# Changing an antibody interface with a xylanase

The target is an endo-1,4-beta-xylanase from Actinomycetes, possibly just one domain of it: AVATGKLSDSQYVGILNREFNSVVAENEMKWDATEPQQGRFSYTGGDRLVSHARATGMSVRGHALLWHAQQPGWAQSLSGSALRNAAINHVTQVATHFRGQIHSWDVVNEAFADGGSGGRRDSNLQRTGNDWIEAAFRAARAADPGAKLC

The starting binder is an antibody Fv: VH: QVQLVQSGAEVKKPGASVKVSCKASGYTFTDYFISWVRQAPGQGIEWMGWILPEYGFTNYAQKVQGRVTMTTDRSTSTAYMDLRSLRSDDTAVYYCARPPDPEDKDEGDLDGLAVWGQGTTVTVSS VL: DVVMTQSPLSLPVTLGQPASISCRSSQSIVDIRGVIYLNWFQQRPGQSPRRLIYKVSNRASGVPDRFSGSGSGTDFTLKISRVEAEDVGFYYCMQFLRVPYTFGGGTKVEIK

Predicted starting complex, target first:
């Protein structure tokens, strides 16, 4: 992972550029960072990382479009179809913004419970129904045909 | 055959609204973006935005942000573009367009504007 | 926004002769896998635009083989090898990598 604030440190960047061929933002591409208010998007940190990767020939891993733990507060207050639609809109808008610049997207994170059963995590996203993961992947595929989806 | 059939011509006064329809047939309506573009008389083509019909999510060009609403009716496979607070420079032919055939993997991009409606002339005059 | 610049704006051509239309983007429209998001459209007088060429060089279904496209990076070309009377009209390039999608200003092809 790369903290985008460290991209101004020339020693850190020198080691990164020589030793690695891919980068992932520590926090700047997560849901709460990219959509701090419903329908309002912020890409400053992600754009800086992508610009750096383009300048140095590195690939970018986008992490993560949907994640129960990093939901913005406004999303945590939604339920049902309002939440599902907001989540899929988030996937669509963010993947479209970065279209053509992301090698792989982590579309959803931590969707399954930590226990031994491997069942679905009880989250506000899961309580919208069983199709939210598939819908998110379909939206990401439509928004960025060239990205690998994980 | 994939088809996009638009509503008929409209004449409006400044300050009014217009709602143009685009009825889709021959494919699964909810799977693909519908884009709206316009072309003022003697002018080039300007993209206005898109809608993803399954979820109703939109992305609007900044120039029309705040005045445009795009919606769909899934039961009739129809997309709508509603433009409010009309001005004389909104006079144009308005087109809906959809991406290429999904079975053609080489074309695979849903936003490529492969199929166009016939156009709807909107005239805004006092 | 990605600005698409076409030249020439007007292209009078003799029947049977070649025509060439240039399109330049203000920034790269190539994704990291090398896919180039540029289409060409033809608009005959009084008609809707129709797609001629997709992704730089691929002819859409039903488009005669006298139309071809080429280019890379930011510079793209549409060629008509032998202009026919039915080729009169406007031609537009469009990029669709970055939102908003943007069109070139158009090139009017006419018979001189």
């Amino acid at each position: 992972a790369v903290a985008t604030g460290k991209l101004s440190d020339s020693q850190y960047v020198g080691i990164l550029n020589r030793e690695f061929n891919s980068v992932v933002a520590e926090n700047e591409m997560k849901w709460d960072a990219t959509e701090p208010q419903q329908g309002r998007f912020s890409y400053t940190g992600g754009d800086r990382l992508v610009s750096h990767a383009r300048a140095t020939g590195m690939s970018v891993r986008g992490h993560a479009l949907l994640w129960h733990a990093q939901q913005p507060g406004w999303a945590q207050s939604l339920s049902g179809s309002a939440l599902r639609n907001a989540a899929i809109n988030h996937v669509t808008q963010v993947a479209t913004h970065f279209r053509g610049q992301i090698h792989s997207w982590d579309v959803v994170n931590e969707a399954f419970a930590d226990g031994g059963s491997g069942g679905r995590r009880d989250s506000n996203l899961q309580r919208t129904g069983n199709d939210w993961i598939e819908a998110a992947f379909r939206a990401a595929r439509a928004a960025d045909p060239g990205a690998k989806l994980c | 055959q994939v088809q996009l059939v638009q509503s008929g011509a409209e004449v409006k006064k400044p300050g009014a609204s217009v709602k143009v329809s685009c009825k889709a047939s021959g494919y699964t309506f909810t799977d693909y973006f519908i884009s709206w573009v316009r072309q003022a008389p003697g002018q080039g083509i300007e993209w206005m935005g898109w809608i993803l019909p399954e979820y109703g999510f939109t992305n609007y060009a900044q120039k029309v942000q705040g005045r445009v609403t795009m919606t769909t009716d899934r039961s009739t496979s129809t997309a709508y573009m509603d433009l409010r607070s009309l001005r004389s420079d909104d006079t144009a032919v308005y087109y809906c367009a959809r991406p290429p055939d999904p079975e053609d993997k080489d074309e695979g991009d849903l936003d490529g504007l492969a199929v166009w409606g016939q156009g709807t002339t909107v005239t805004v005059s006092s | 926004d990605v600005v698409m610049t076409q030249s020439p704006l007007s292209l009078p051509v003799t029947l049977g002769q070649p025509a060439s239309i240039s399109c330049r983007s203000s920034q790269s429209i190539v994704d990291i896998r090398g896919v180039i998001y540029l289409n060409w459209f033809q608009q005959r007088p009084g008609q809707s635009p129709r797609r001629l060429i997709y992704k730089v060089s691929n002819r859409a279904s039903g488009v005669p083989d006298r139309f071809s496209g080429s280019g890379s990076g930011t510079d793209f070309t549409l060629k008509i090898s032998r202009v026919e009377a039915e080729d009169v009209g406007f031609y537009y390039c469009m990029q669709f990598l970055r939102v908003p999608y943007t069109f070139g200003g158009g090139t009017k092809v006419e018979i001189k």

The heavy chain (HC) sits against two helical stretches of the target, I88 to H97 and A135 to A142. The light chain (LC) mostly meets the loop from R99 to H103 and a second loop at P145 and G146. Antibody residues are marked HC or LC and numbered sequentially along each chain; unmarked residues are the target's.

All structures and outcomes here are computed, and no affinity has been measured. Each candidate is built on and compared with the reference, the best design so far.

## Candidate 1

The changes are HC L110D, LC I32G and LC Y101L. HC L110 rests on A142, and LC Y101 hydrogen-bonds to R99. LC I32 lies along G100 to H103, with a backbone hydrogen bond to G100.

Predicted affinity is much lower, and the complex cannot be modelled reliably. Lost packing, a lost hydroxyl and a charge beside alanine could each contribute.

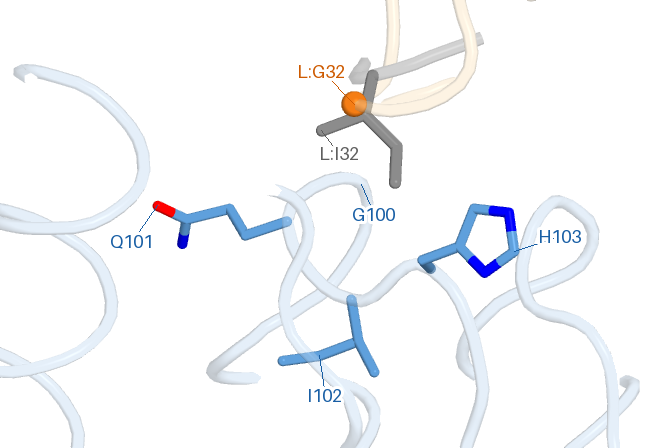
LC I32G beside G100 to H103, with the old side chain gray, the new one orange and target residues blue. Throughout, dashed lines are the polar contacts of just the one model drawn; only those that persist from model to model count as bonds in the text.

## Candidate 2

LC R33N alone replaces an arginine that lies against G146 and hydrogen-bonds to the backbone of H103 and G146.

The change is predicted to be severely damaging, leaving no dependable binding geometry. Asparagine can also donate hydrogen bonds, but probably lacks the reach to bridge these loops.

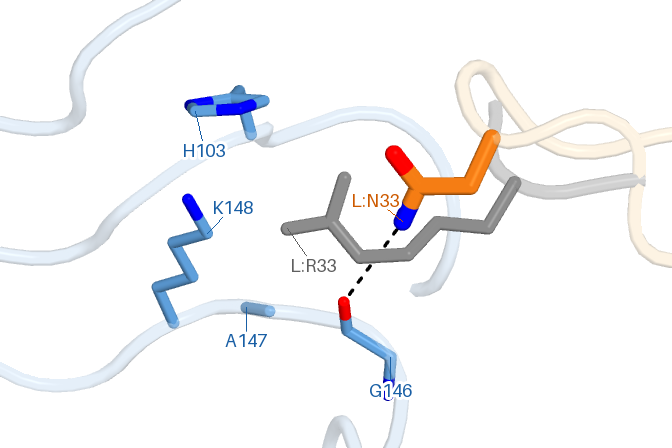
LC R33N near H103, G146, A147 and K148.

## Candidate 3

HC F57V comes with LC L97N and LC Y101H. HC F57 covers N85, I88 and N89, while LC L97 leans on R99 and LC Y101 hydrogen-bonds to it.

Predicted affinity is lower, and the antibody's placement is uncertain. The LC changes may weaken the cradle around R99, though the small valine could also be responsible.

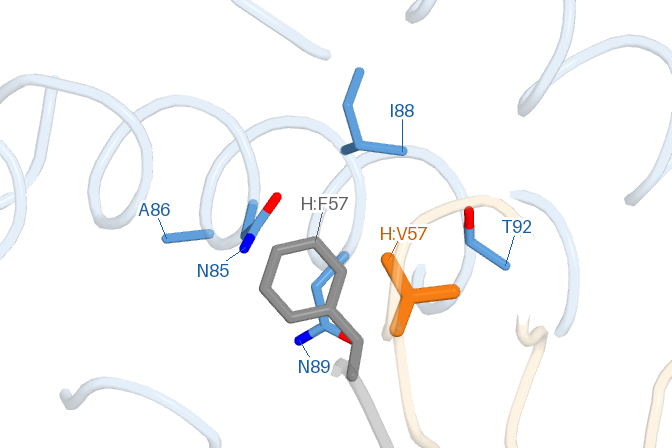
HC F57V against N85, I88, N89 and T92.

## Candidate 4

Here the changes are HC P100W, LC Y37L and LC V99A. HC P100 has no consistent target contact, LC Y37 grazes P145 and G146, and LC V99 brushes T96.

The combination is predicted to be highly damaging, with no reliable docked structure. Such light contacts do not explain it; perhaps these residues shape the binding loops.

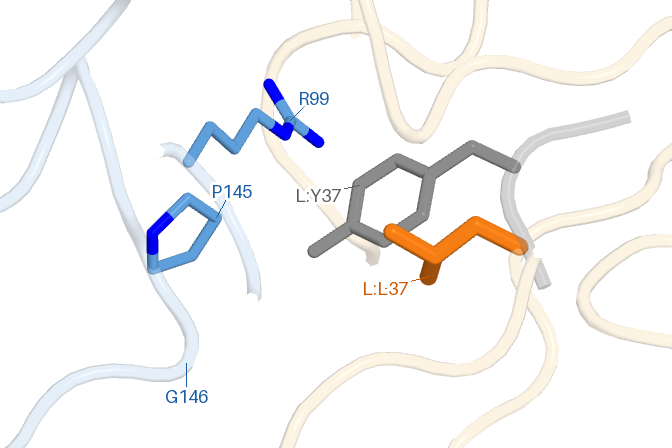
LC Y37L near R99, P145 and G146.

## Candidate 5

This candidate combines HC L52I, LC R33T and LC F96H. HC L52 just reaches T92, LC R33 bonds to the H103 and G146 backbone, and LC F96 hydrogen-bonds to R99 through its own backbone.

Predicted affinity falls sharply, and the binding mode is unresolved. Shortening LC R33 may be enough, as in candidate 2, but it is not isolated here.

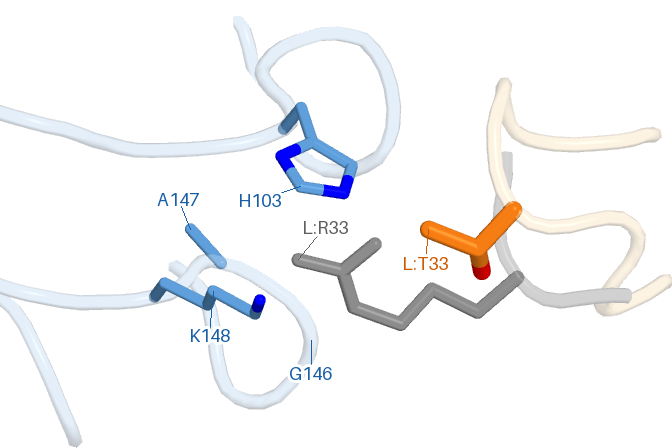
LC R33T near H103, G146, A147 and K148.

## Candidate 6

HC W50G and HC Y55L accompany LC I32Y. HC W50 skims T96, HC Y55 sits on I88 and A135, and LC I32 follows the G100 to H103 loop.

Predicted affinity is far lower, without a trustworthy model of the complex. Removing tryptophan could hollow out the antibody's surface, and the new tyrosine could crowd the target loop.

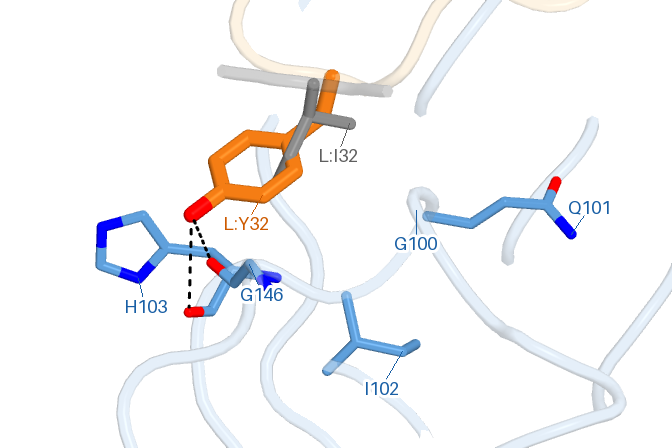
LC I32Y beside G100 to H103 and G146.

## Candidate 7

The changes are HC Y55Q, LC D31L and LC R98Q. HC Y55 contacts I88 and A135, LC D31 lies against G100, and LC R98 hydrogen-bonds to the H97 backbone.

Together they are predicted to be very damaging, and no clear docking emerges. An aromatic surface and two charges disappear at once, so the cause cannot be assigned.

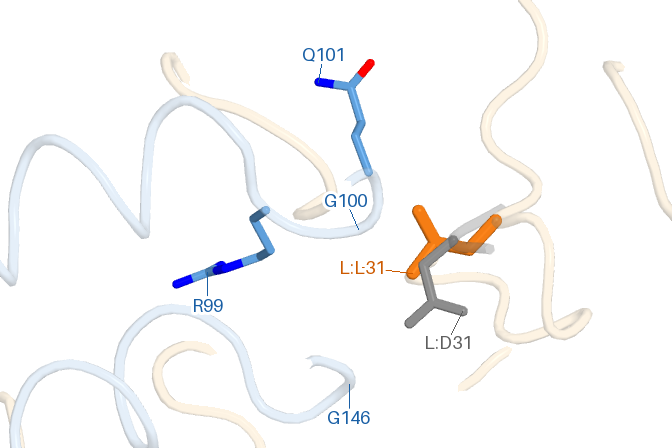
LC D31L near R99, G100, Q101 and G146, with the variant laid onto the earlier design's pose.

## Candidate 8

HC F57I swaps the ring over N85, I88 and N89 for a branched aliphatic side chain.

Predicted affinity is higher, and this becomes the reference. The isoleucine contacts I88, N89 and T92, and HC D109 now meets P145. A compact hydrophobic group probably fits this helix face better than a broad ring. Valine is similar, but its companion changes in candidate 3 obscure its own effect.

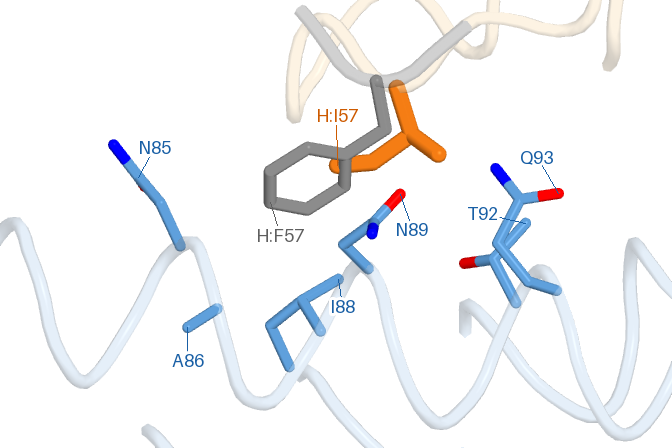
HC F57I against N85, I88, N89, T92 and Q93.

## Candidate 9

HC I57E and HC T58G are joined by LC F96I. HC I57 sits on I88, N89 and T92; the backbones of HC T58 and LC F96 hydrogen-bond to Q93 and R99, respectively.

Predicted affinity drops steeply, with no settled orientation on the target. Charge beside I88 may be costly, and the other changes could shift the backbone that makes those bonds.

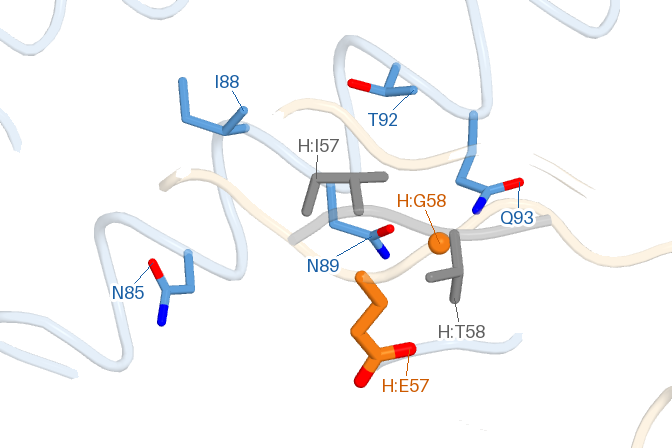
HC I57E and HC T58G near I88, N89, T92 and Q93.

## Candidate 10

The changes are LC I32L, LC R33Y and LC L97M. LC I32 bonds to G100 and lines Q101 to H103, LC R33 only grazes G146 in this reference, and LC L97 rests on R99.

The set is predicted to be strongly damaging, and the interface cannot be modelled with confidence. Even leucine branches differently from isoleucine, which may matter here, though losing the arginine is also a suspect.

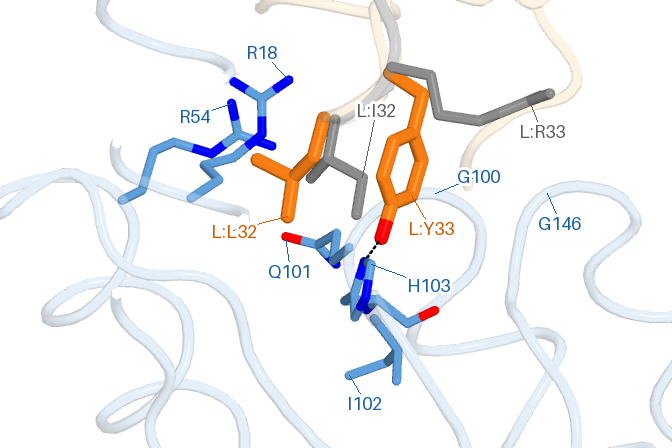
LC I32L and LC R33Y near G100 to H103 and G146.

## Candidate 11

HC N59Y replaces an asparagine that hydrogen-bonds to Q93.

The change is predicted to be tolerated, with about the same affinity, and is not carried forward. The tyrosine lies on T96, while HC D109 loses P145. New packing seems roughly to offset the lost contacts.

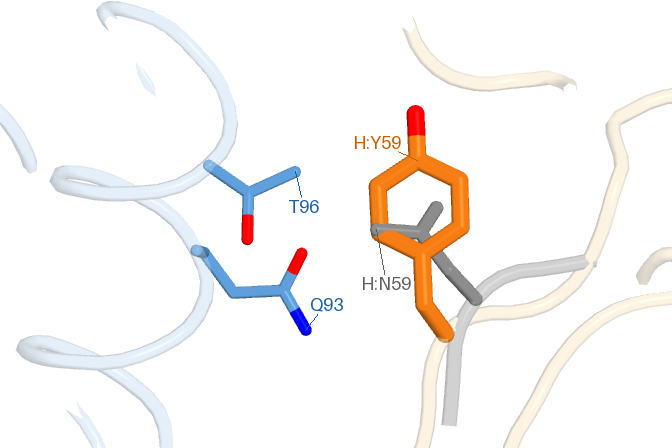
HC N59Y beside Q93 and T96.

## Candidate 12

HC E54W is combined with LC L97G and LC Y101L. HC E54 only lightly contacts R138 in this reference, LC L97 leans on R99, and LC Y101 hydrogen-bonds to R99.

Predicted affinity is lower. The tryptophan lies against R138, but the glycine hardly reaches R99 and the leucine has no lasting contact. Also lost are the bonds from HC T58 to Q93 and from LC R98 to the R99 backbone, and the HC D109 contact with P145. Loosening the hold on R99 plausibly outweighs any gain at R138.

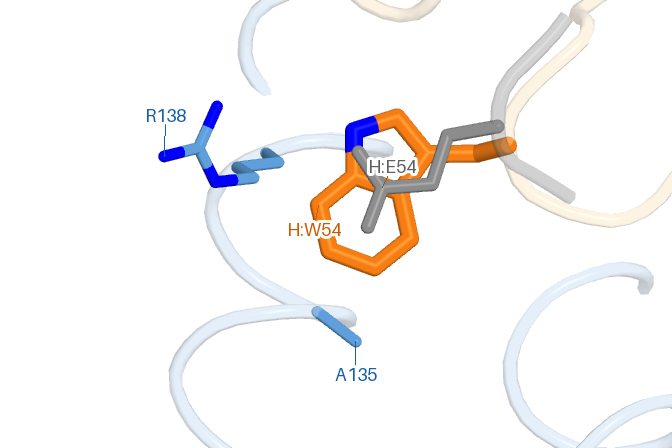
HC E54W near A135 and R138.

## Candidate 13

The changes are HC F33K, HC N59Y and HC P102Y. HC F33 rests on A142, HC N59 hydrogen-bonds to Q93, and HC P102 makes no regular target contact.

The combination is predicted to be strongly advantageous and becomes the reference. The lysine hydrogen-bonds to the A142 backbone, despite approaching the positive R99. HC Y59 spreads over T92, Q93 and T96, while HC Y102 still has no steady partner.

Neighbouring contacts shift too. HC W50 gains A142, HC L52 gains R138, and HC E54 nears the like-charged E134; HC Y55 leaves I88, and HC I57 leaves N89 and T92. The lysine may anchor a better seating of the HC, since an exposed carbonyl at a helix end suits a positive donor. No single change can take the credit, however, and HC N59Y alone makes little difference.

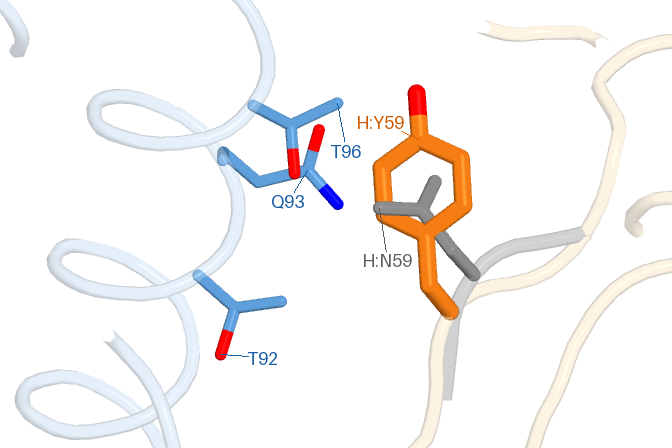
HC N59Y against T92, Q93 and T96, with the old binder laid onto the new pose.

## Candidate 14

HC D109I replaces an aspartate that now only brushes P145 and G146.

Predicted affinity is essentially unchanged, so the reference stays. The isoleucine merely grazes P145, while LC R33 regains its bonds to the H103 and G146 backbone. The position is probably too peripheral for added hydrophobicity to pay.

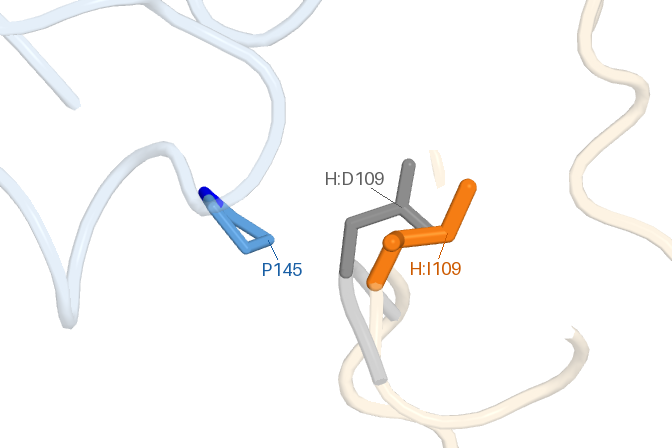
HC D109I beside P145.

## Candidate 15

HC Y59H comes with LC D31L and LC I32M. HC Y59 covers T92, Q93 and T96, LC D31 touches G100, and LC I32 bonds to G100 and runs along the loop to H103.

Predicted affinity is much lower, and the docking becomes unreliable. The LC changes may disturb the pairing with that loop, although the smaller HC ring could contribute.

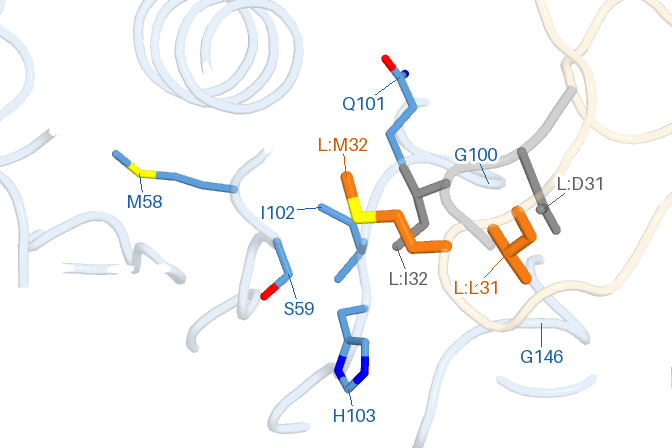
LC I32M and LC D31L near G100 to H103 and G146.

## Candidate 16

LC D31F alone puts an aromatic ring in place of the aspartate against G100.

The change is predicted to be severely damaging. Yet the ring contacts both G100 and G146, HC E54 forms a salt bridge with R138, HC I57 regains T92, and LC R33 bonds to the H103 backbone. Meanwhile HC L52 loses R138, HC Y55 loses D131, and HC E54 moves away from E134. These contacts do not explain so large a drop. The aspartate may help organise its own loop, which would also fit both LC D31L candidates.

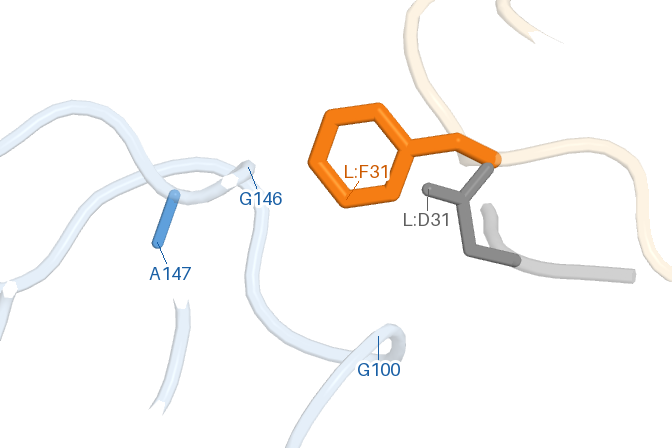
LC D31F near G100, G146 and A147.

## What this target wants from a binder

The best design is candidate 13, with predicted affinity far higher than the start and a confidently modelled interface. It carries HC F33K, F57I, N59Y and P102Y with the original LC: VH: QVQLVQSGAEVKKPGASVKVSCKASGYTFTDYKISWVRQAPGQGIEWMGWILPEYGITYYAQKVQGRVTMTTDRSTSTAYMDLRSLRSDDTAVYYCARPPDYEDKDEGDLDGLAVWGQGTTVTVSS VL: DVVMTQSPLSLPVTLGQPASISCRSSQSIVDIRGVIYLNWFQQRPGQSPRRLIYKVSNRASGVPDRFSGSGSGTDFTLKISRVEAEDVGFYYCMQFLRVPYTFGGGTKVEIK

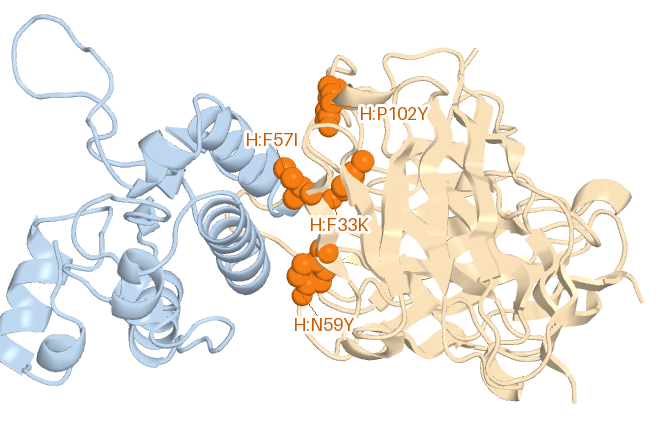
The final complex, with the target pale blue, the binder pale orange and side chains that differ from the start as orange spheres.

On the helices, the predictions favor a compact hydrophobe at HC 57, which finally contacts I88, R138 and A139. Around it, HC W50 covers T92 and A142, HC L52 meets R138, and HC Y55 spans D131 to R138 with a hydrogen bond to E134. A donor at HC 33 for the A142 backbone and tyrosine at HC 59 over T92 to T96 are favored as a package with HC Y102.

At the loops, the predictions favor keeping the starting chemistry: small, acidic LC D31, branched LC I32 along G100 to H103, and long, basic LC R33 by G146. R99 is held by a salt bridge from HC D111 and backbone hydrogen bonds from LC F96 and LC L97.

The clearest things to avoid are a bulky ring at LC 31 and a short side chain at LC 33, each predicted to be very damaging alone. Replacing LC I32 or stripping side chains from around R99 also looks unfavorable, though the evidence comes only from combined changes.